User: The target is a Rieske 2Fe-2S domain-containing protein from unclassified Caldilineaceae.

Target sequence: MRKNMTLQTPSINRREFLVYSWAASVVVVTSQIAIANGLLMYPRFRAGEFGGEFHWGSLSALPSPDAPPQSNPIGKFWLVNTAEGPRALYMVCPHLGCLYKWVAANNRFECPCHASQFTREGMLIRGPAPRGLDQFAVEVTDGTEVVVQTGRRIKGLPRS

Starting nanobody, numbered sequentially along the chain: EVQLVESGGGVVQPGGSLRLSCVASRIGYKLYIVAWYRQTPGNQRDWLATIFLADTTHYADSVKGRFTVSRDNAKNTVYLQMNSLRPEDTALYYCRDALNQYWGQGTLVTVSS

The predicted pose of the binder on its target:
């Protein structure tokens, strides 16, 4: 008799239980397939890959602003501390995409392709480049760790 | 998005003093390394001074001895104290977060008699 509703559990017959169990299994399987396909179809940059994070070190251990630039070819940047603050300079010359180099004798960056020259701060000195060196964002995590975000590129200052 | 806000600009006579302030627009955004710049019309921004952690400071030769950068960590504010101002110091003054490369809108300083 279906008369009294004093918190009796709804009766689920054997057929309904099997249908719900089958539907739940289908949802679980299809969700797993969707998640797996999503992970395979949407590439993500990981730490230590270009486009991802590169850890530089402790904020308190920043080198002197006179220290030589340090290259990170995997992250495609030069790490330089300057009197204006630390910078991660994109290794690619903004003219036609050659890789420029640090020339210690001249205390500047020089691009070998068309002789564009840049300060250690990334400012254009001379040559055909339309702007200074692009940079990657430099952030602080956990209040103390300096991280270079190679997924966030900032255009260099335009030619003056 | 974080923006820096400069304040304290104004008109002052030659030989006078001004103190500029720099704060972040977002509460809780900590300023670790801040650089000050100035710009006159038609020119690039000129770097003036930077304050690092442990309050280590660096100055451009053009302002060394006249300008002092300082920090109040309790207020999360960076200051630029400008003394012995000259007419050639007239410019739009900016602060920048030297880590995340956020800029302020600028505050105008005019030094004239």
């Amino acid at each position: 008799m279906r008369k009294n509703m004093t918190l009796q559990t709804p009766s689920i017959n054997r057929r309904e239980f099997l249908v719900y169990s089958w539907a739940a299994s289908v949802v679980v399987v299809t969700s797993q397939i969707a998640i797996a396909n999503g992970l395979l179809m949407y590439p993500r940059f990981r730490a230590g890959e270009f486009g991802g994070e590169f850890h530089w070190g402790s904020l308190s251990a920043l080198p002197s602003p006179d220290a030589p630039p340090q290259s990170n070819p995997i992250g495609k940047f030069w790490l330089v501390n300057t009197a204006e603050g630390p910078r991660a300079l994109y290794m690619v010359c903004p003219h036609l995409g050659c890789l420029y180099k640090w020339v210690a004798a001249n205390n500047r960056f020089e691009c070998p392709c068309h002789a564009s020259q840049f300060t250690r701060e990334g400012m254009l000195i001379r040559g055909p480049a339309p702007r200074g060196l692009d940079q990657f964002a430099v952030e602080v995590t956990d209040g103390t760790e300096v991280v270079v975000q190679t997924g966030r590129r900032i255009k260099g200052l335009p030619r003056s | 998005e974080v923006q820096l806000v400069e304040s304290g600009g104004g008109v002052v006579q030659p030989g006078g003093s001004l103190r500029l302030s720099c704060v972040a627009s977002r509460i809780g955004y900590k300023l670790y390394i801040v650089a000050w710049y100035r710009q006159t019309p038609g020119n690039q921004r000129d770097w003036l001074a930077t304050i690092f952690l442990a309050d280590t400071t660096h100055y451009a030769d053009s302002v060394k001895g006249r300008f002092t950068v300082s920090r109040d960590n309790a207020k999360n504010t960076v200051y630029l104290q400008m003394n012995s101002l000259r007419p050639e110091d007239t410019a739009l003054y900016y602060c920048r977060d030297a880590l995340n490369q956020y800029w302020g809108q600028g505050t105008l300083v005019t030094v004239s008699s």

Advisor: All structures and effects on binding here are computed predictions, not measurements.

User: What does I33N+T50N do to the nanobody?

Advisor: The modelled interaction gets weaker. In the starting binder, Ile33 in CDR1 rests against the target's Pro86, and Thr50 in CDR2 hydrogen-bonds to the backbone of target Ala83. The variant has no reliable placement. Polar asparagine is probably a poor partner for a proline ring, but either swap could be responsible.

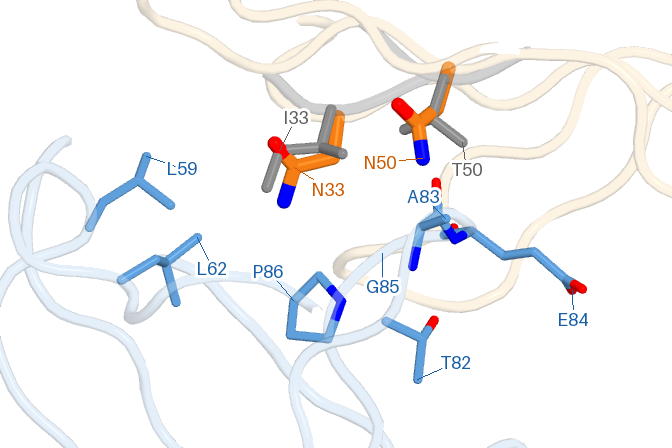
I33N+T50N laid onto the earlier pose near target Ala83 and Pro86, with old side chains gray, new ones orange and target residues blue. In every panel, a dashed line is a polar contact in that particular model; some don't hold up in repeat predictions, and the text doesn't count them.

User: What about T50F+Y102E?

Advisor: The calculation disfavors it. Phenylalanine lacks the hydroxyl that Thr50 offers target Ala83, and is much bulkier. Glutamate replaces a CDR3 tyrosine that only grazes target Arg152. A salt bridge is imaginable there, but no dependable pose emerges to show one.

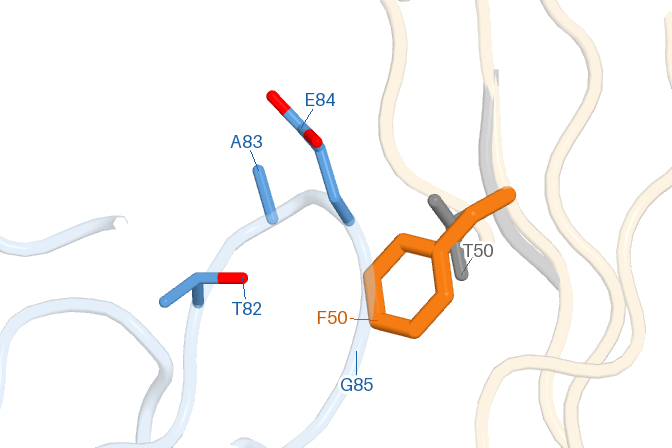
T50F laid onto the earlier pose beside target Ala83 and Glu84.

User: And F52K+Y102W?

Advisor: This pair is predicted to be damaging. Phe52 in CDR2 lies against target Gly85, where the absence of a side chain lets a flat ring approach the backbone. Charged, flexible lysine may suit that surface poorly. However, the binding mode becomes uncertain, and the larger ring at 102 could also contribute.

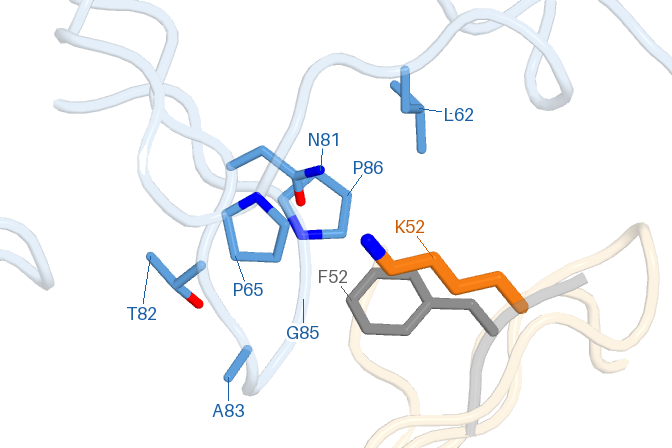
F52K near target Asn81, Gly85 and Pro86.

User: How does Y32G+N100R fare?

Advisor: The modelled interaction weakens. Glycine removes the CDR1 ring that covers target Leu59 and Val140. Asn100 in CDR3 pairs backbone to backbone with target Val138 and touches Glu139. Arginine might complement that glutamate or be repelled by target Arg152, but the complex is too poorly defined to tell.

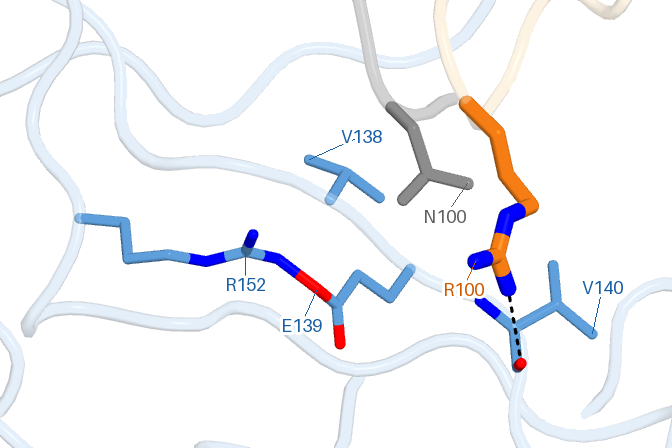
N100R near target Val138, Glu139 and Arg152.

User: What happens with T56R, in CDR2?

Advisor: The modelled interaction gets stronger, and this variant becomes the incumbent. Neither threonine nor arginine makes a lasting contact with the target, so the contacts leave the gain unexplained.

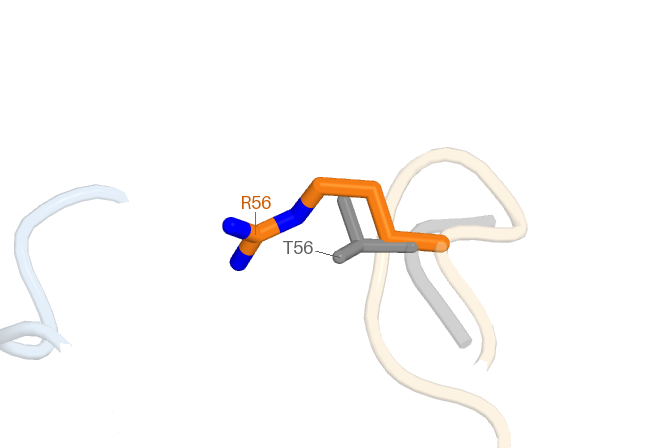
T56R, with no target residue close enough to be drawn.

User: Building on that, what about Y32I+Q101N?

Advisor: It is disfavored by the calculation, which finds no convincing pose. Isoleucine is hydrophobic but may not span target Leu59 and Val140 as Tyr32 does. Asparagine shortens the CDR3 side chain that leans on target Ile154. Lost reach is plausible at either position.

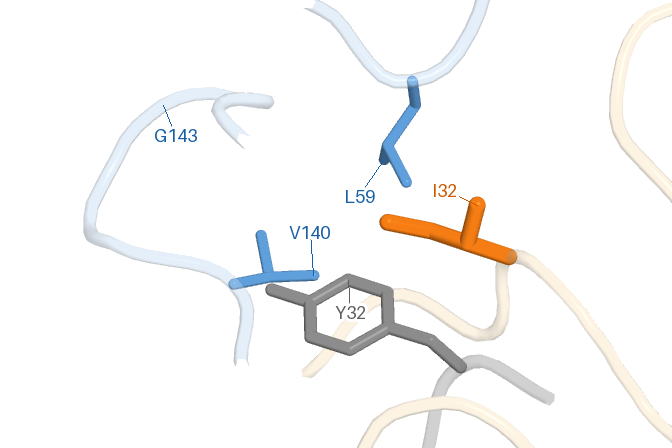
Y32I near target Leu59 and Val140.

User: And N100Q alone?

Advisor: That swap is predicted to be advantageous and joins Arg56 in the incumbent. Asn100 hydrogen-bonds to the backbone of target Val138. Gln100 gives up that bonding, still touches Glu139, and hydrogen-bonds to target Arg152 through both backbone and side chain. The extra methylene probably brings the amide within reach of the arginine.

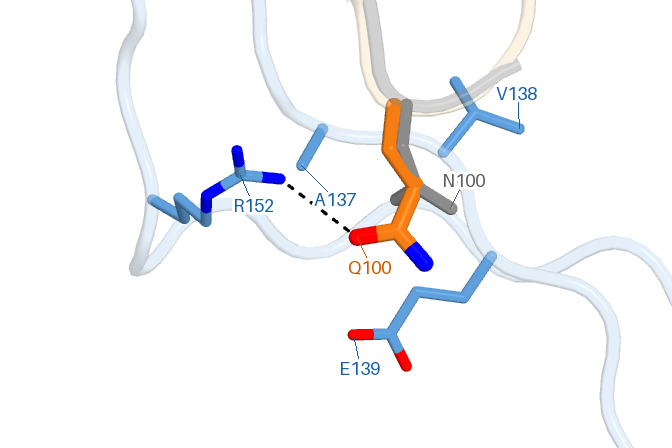
N100Q among target Val138, Glu139 and Arg152.

User: What does A98N do, also in CDR3?

Advisor: The modelled interaction gets much weaker, and the pose becomes unreliable. Ala98 only brushes target Glu84, Gly85 and Pro86. A larger, polar side chain may crowd that stretch or disturb the binder's loop, so light contact need not mean spare room.

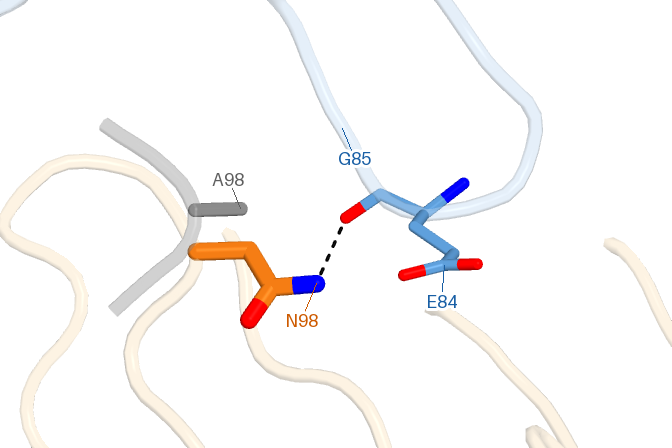
A98N beside target Glu84 and Gly85.

User: How about Y32F?

Advisor: It is predicted to be tolerated, with essentially no change, and the incumbent keeps Tyr32. Phenylalanine covers target Leu59 and Val140 just as tyrosine does. This suggests that the ring does the work and the hydroxyl is dispensable.

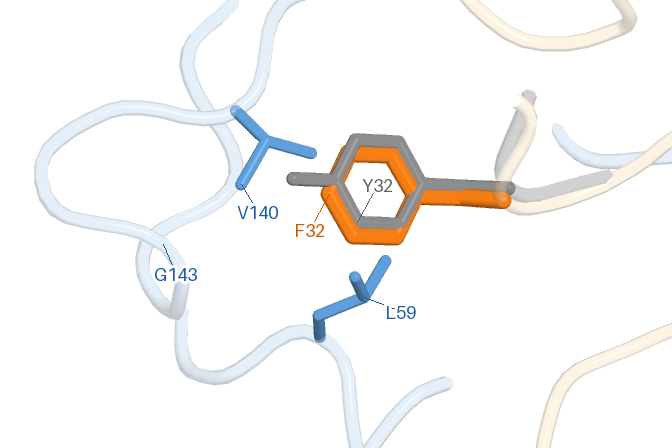
Y32F near target Leu59 and Val140.

User: What comes of L53I+H58Y, both in CDR2?

Advisor: The calculation favors the pair, and both swaps carry forward. Ile53 keeps leucine's contact with target Leu59 and adds Ser60. His58 only skims target Pro65 and Ala83 in the incumbent, whereas Tyr58 settles against Pro65, a good partner for an aromatic ring. Binder Phe52 also reaches target Asn81, while Tyr102 loses contact with Arg152. Fuller CDR2 packing may explain the gain, though neither swap can be credited alone.

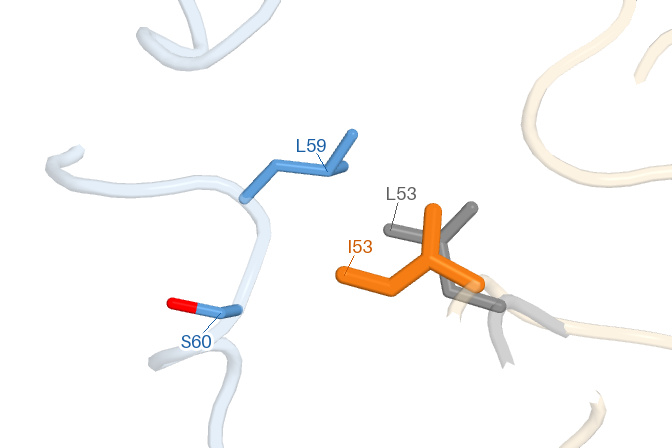
L53I beside target Leu59 and Ser60.

User: And Y58S+Q101G?

Advisor: This is predicted to be severely damaging. Ser58 loses target Pro65 and hardly reaches Ala83. Gln101 lies against target Gln135 and Ile154, but glycine retains only a faint contact with Ile154. Binder Phe52 also leaves target Asn81, while Thr50 gains a hydrogen bond to the Glu84 backbone. That bond apparently cannot offset the packing stripped from both loops.

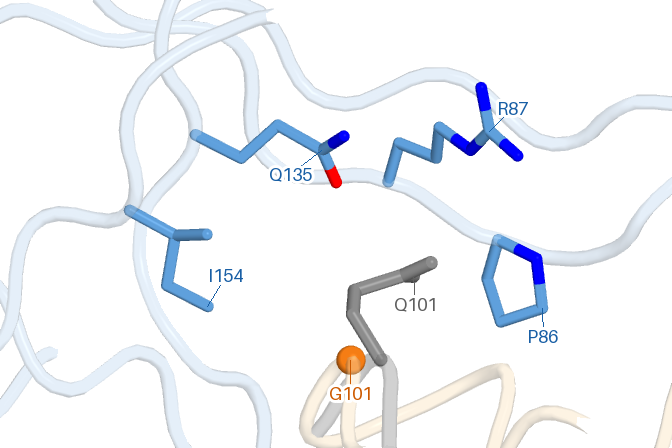
Q101G near target Gln135 and Ile154.

User: What about F52W+D55S in CDR2?

Advisor: The modelled interaction strengthens, making this the new incumbent. Phe52 touches target Asn81 and Gly85, whereas the broader Trp52 spans Leu59, Leu62, Asn81 and Pro86, a largely nonpolar patch. Binder Tyr58 gains target Ala83, though Tyr32 lets go of Leu59, and Ile53 of both Leu59 and Ser60. Position 55 has no persistent contact before or after. Tryptophan is therefore the likelier cause, but removing aspartate's charge could also matter.

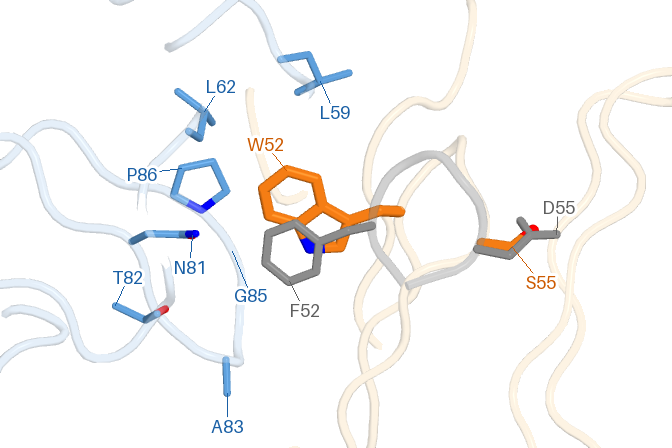
F52W+D55S with target Leu59, Leu62, Asn81 and Pro86.

User: How does I33L+T50I fare?

Advisor: The calculation strongly disfavors it and gives no trustworthy pose. Leucine moves the branch point of the side chain resting on target Pro86. Isoleucine cannot reproduce the hydrogen bond from Thr50 to the target's Ala83 backbone, and may crowd neighboring Glu84. Every replacement of Thr50 tried removes its hydroxyl and fares worse, but each comes with another swap, so its importance remains an inference.

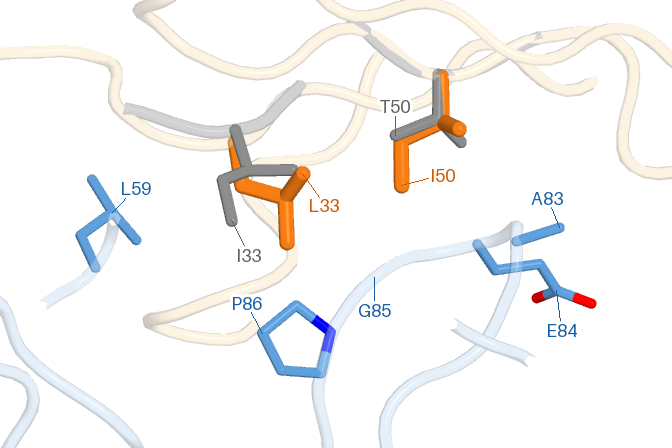
I33L+T50I laid onto the earlier pose near target Ala83, Glu84 and Pro86.

User: And L99N, in CDR3?

Advisor: Binding is predicted to weaken sharply. Leu99 nestles against target Pro86 and Val138 while its backbone pairs with that of Val138. With asparagine, the binder has no well-defined position. Asparagine is similar in size and could still pair through its backbone, so the loss of hydrophobic character is the likely problem.

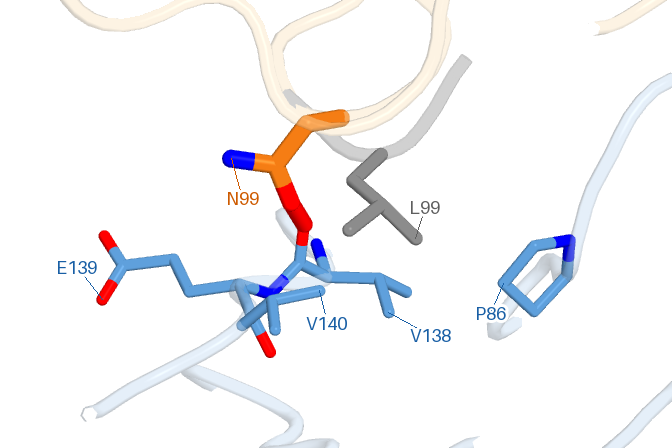
L99N near target Pro86 and Val138.

User: What does Q100L do?

Advisor: The modelled interaction gets weaker, so Gln100 stays. Leucine touches target Glu139 but loses the hydrogen bonds to Arg152. Binder Leu99 also loses its backbone pairing with target Val138, and Gln101 its contact with Gln135. The glutamine amide seems to help hold this stretch of CDR3 in place.

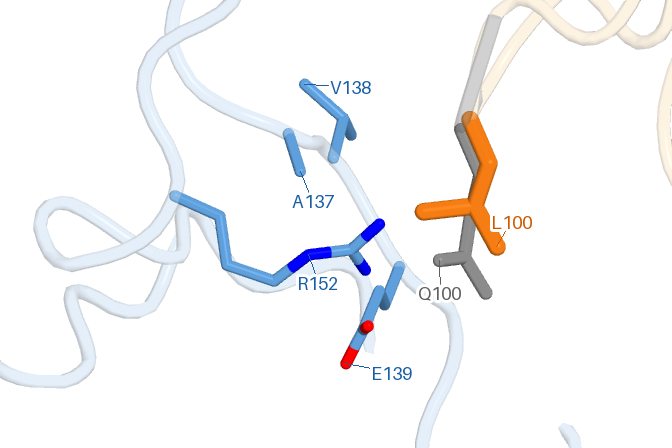
Q100L among target Val138, Glu139 and Arg152.

User: Which design comes out best, and what does this target want from a binder?

Advisor: The best carries F52W+L53I+D55S+T56R+H58Y+N100Q. It is predicted to bind far better than the start, although its modelled interface is only moderately certain.

Its sequence is: EVQLVESGGGVVQPGGSLRLSCVASRIGYKLYIVAWYRQTPGNQRDWLATIWIASRTYYADSVKGRFTVSRDNAKNTVYLQMNSLRPEDTALYYCRDALQQYWGQGTLVTVSS

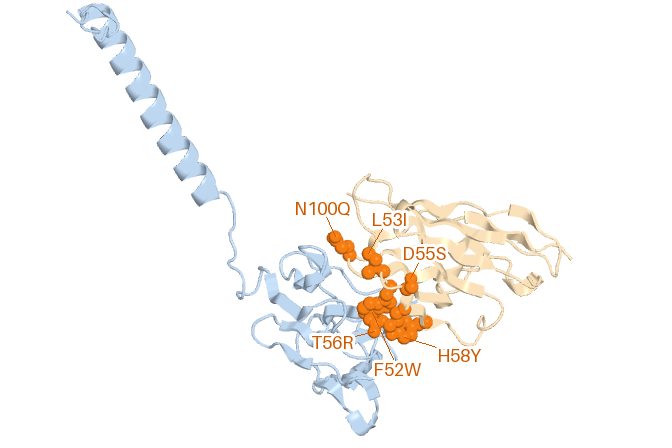
The whole final complex, with the target pale blue, the binder pale orange and side chains that differ from the start as orange spheres.

The predictions favor aromatic and hydrophobic cover for the target's nonpolar patches: Trp52 over Leu59, Leu62 and Pro86, Tyr58 against Pro65, Ile33 on Pro86, and Leu99 against Pro86 and Val138. Position 32 faces target Val140 with tyrosine, and phenylalanine does equally well in the round that tests it. Binder Arg56 is favored for reasons the contacts do not reveal.

Polar groups are favored where they have partners. Binder Thr50 bonds to the target's Ala83 backbone, Gln100 to Arg152, and Gln101 to Gln135 while also resting on Ile154. Framework Tyr37 bonds to target Glu84, and Trp47 lies against Ala83 and Glu84, though no swap tests either.

The clearest things to avoid in these predictions are asparagine in place of Ala98 or Leu99, and leucine in place of Gln100. Paired swaps also argue, less directly, against replacing Ile33 or Thr50, putting lysine at 52, removing the ring at 32 or 58, or shortening Gln101.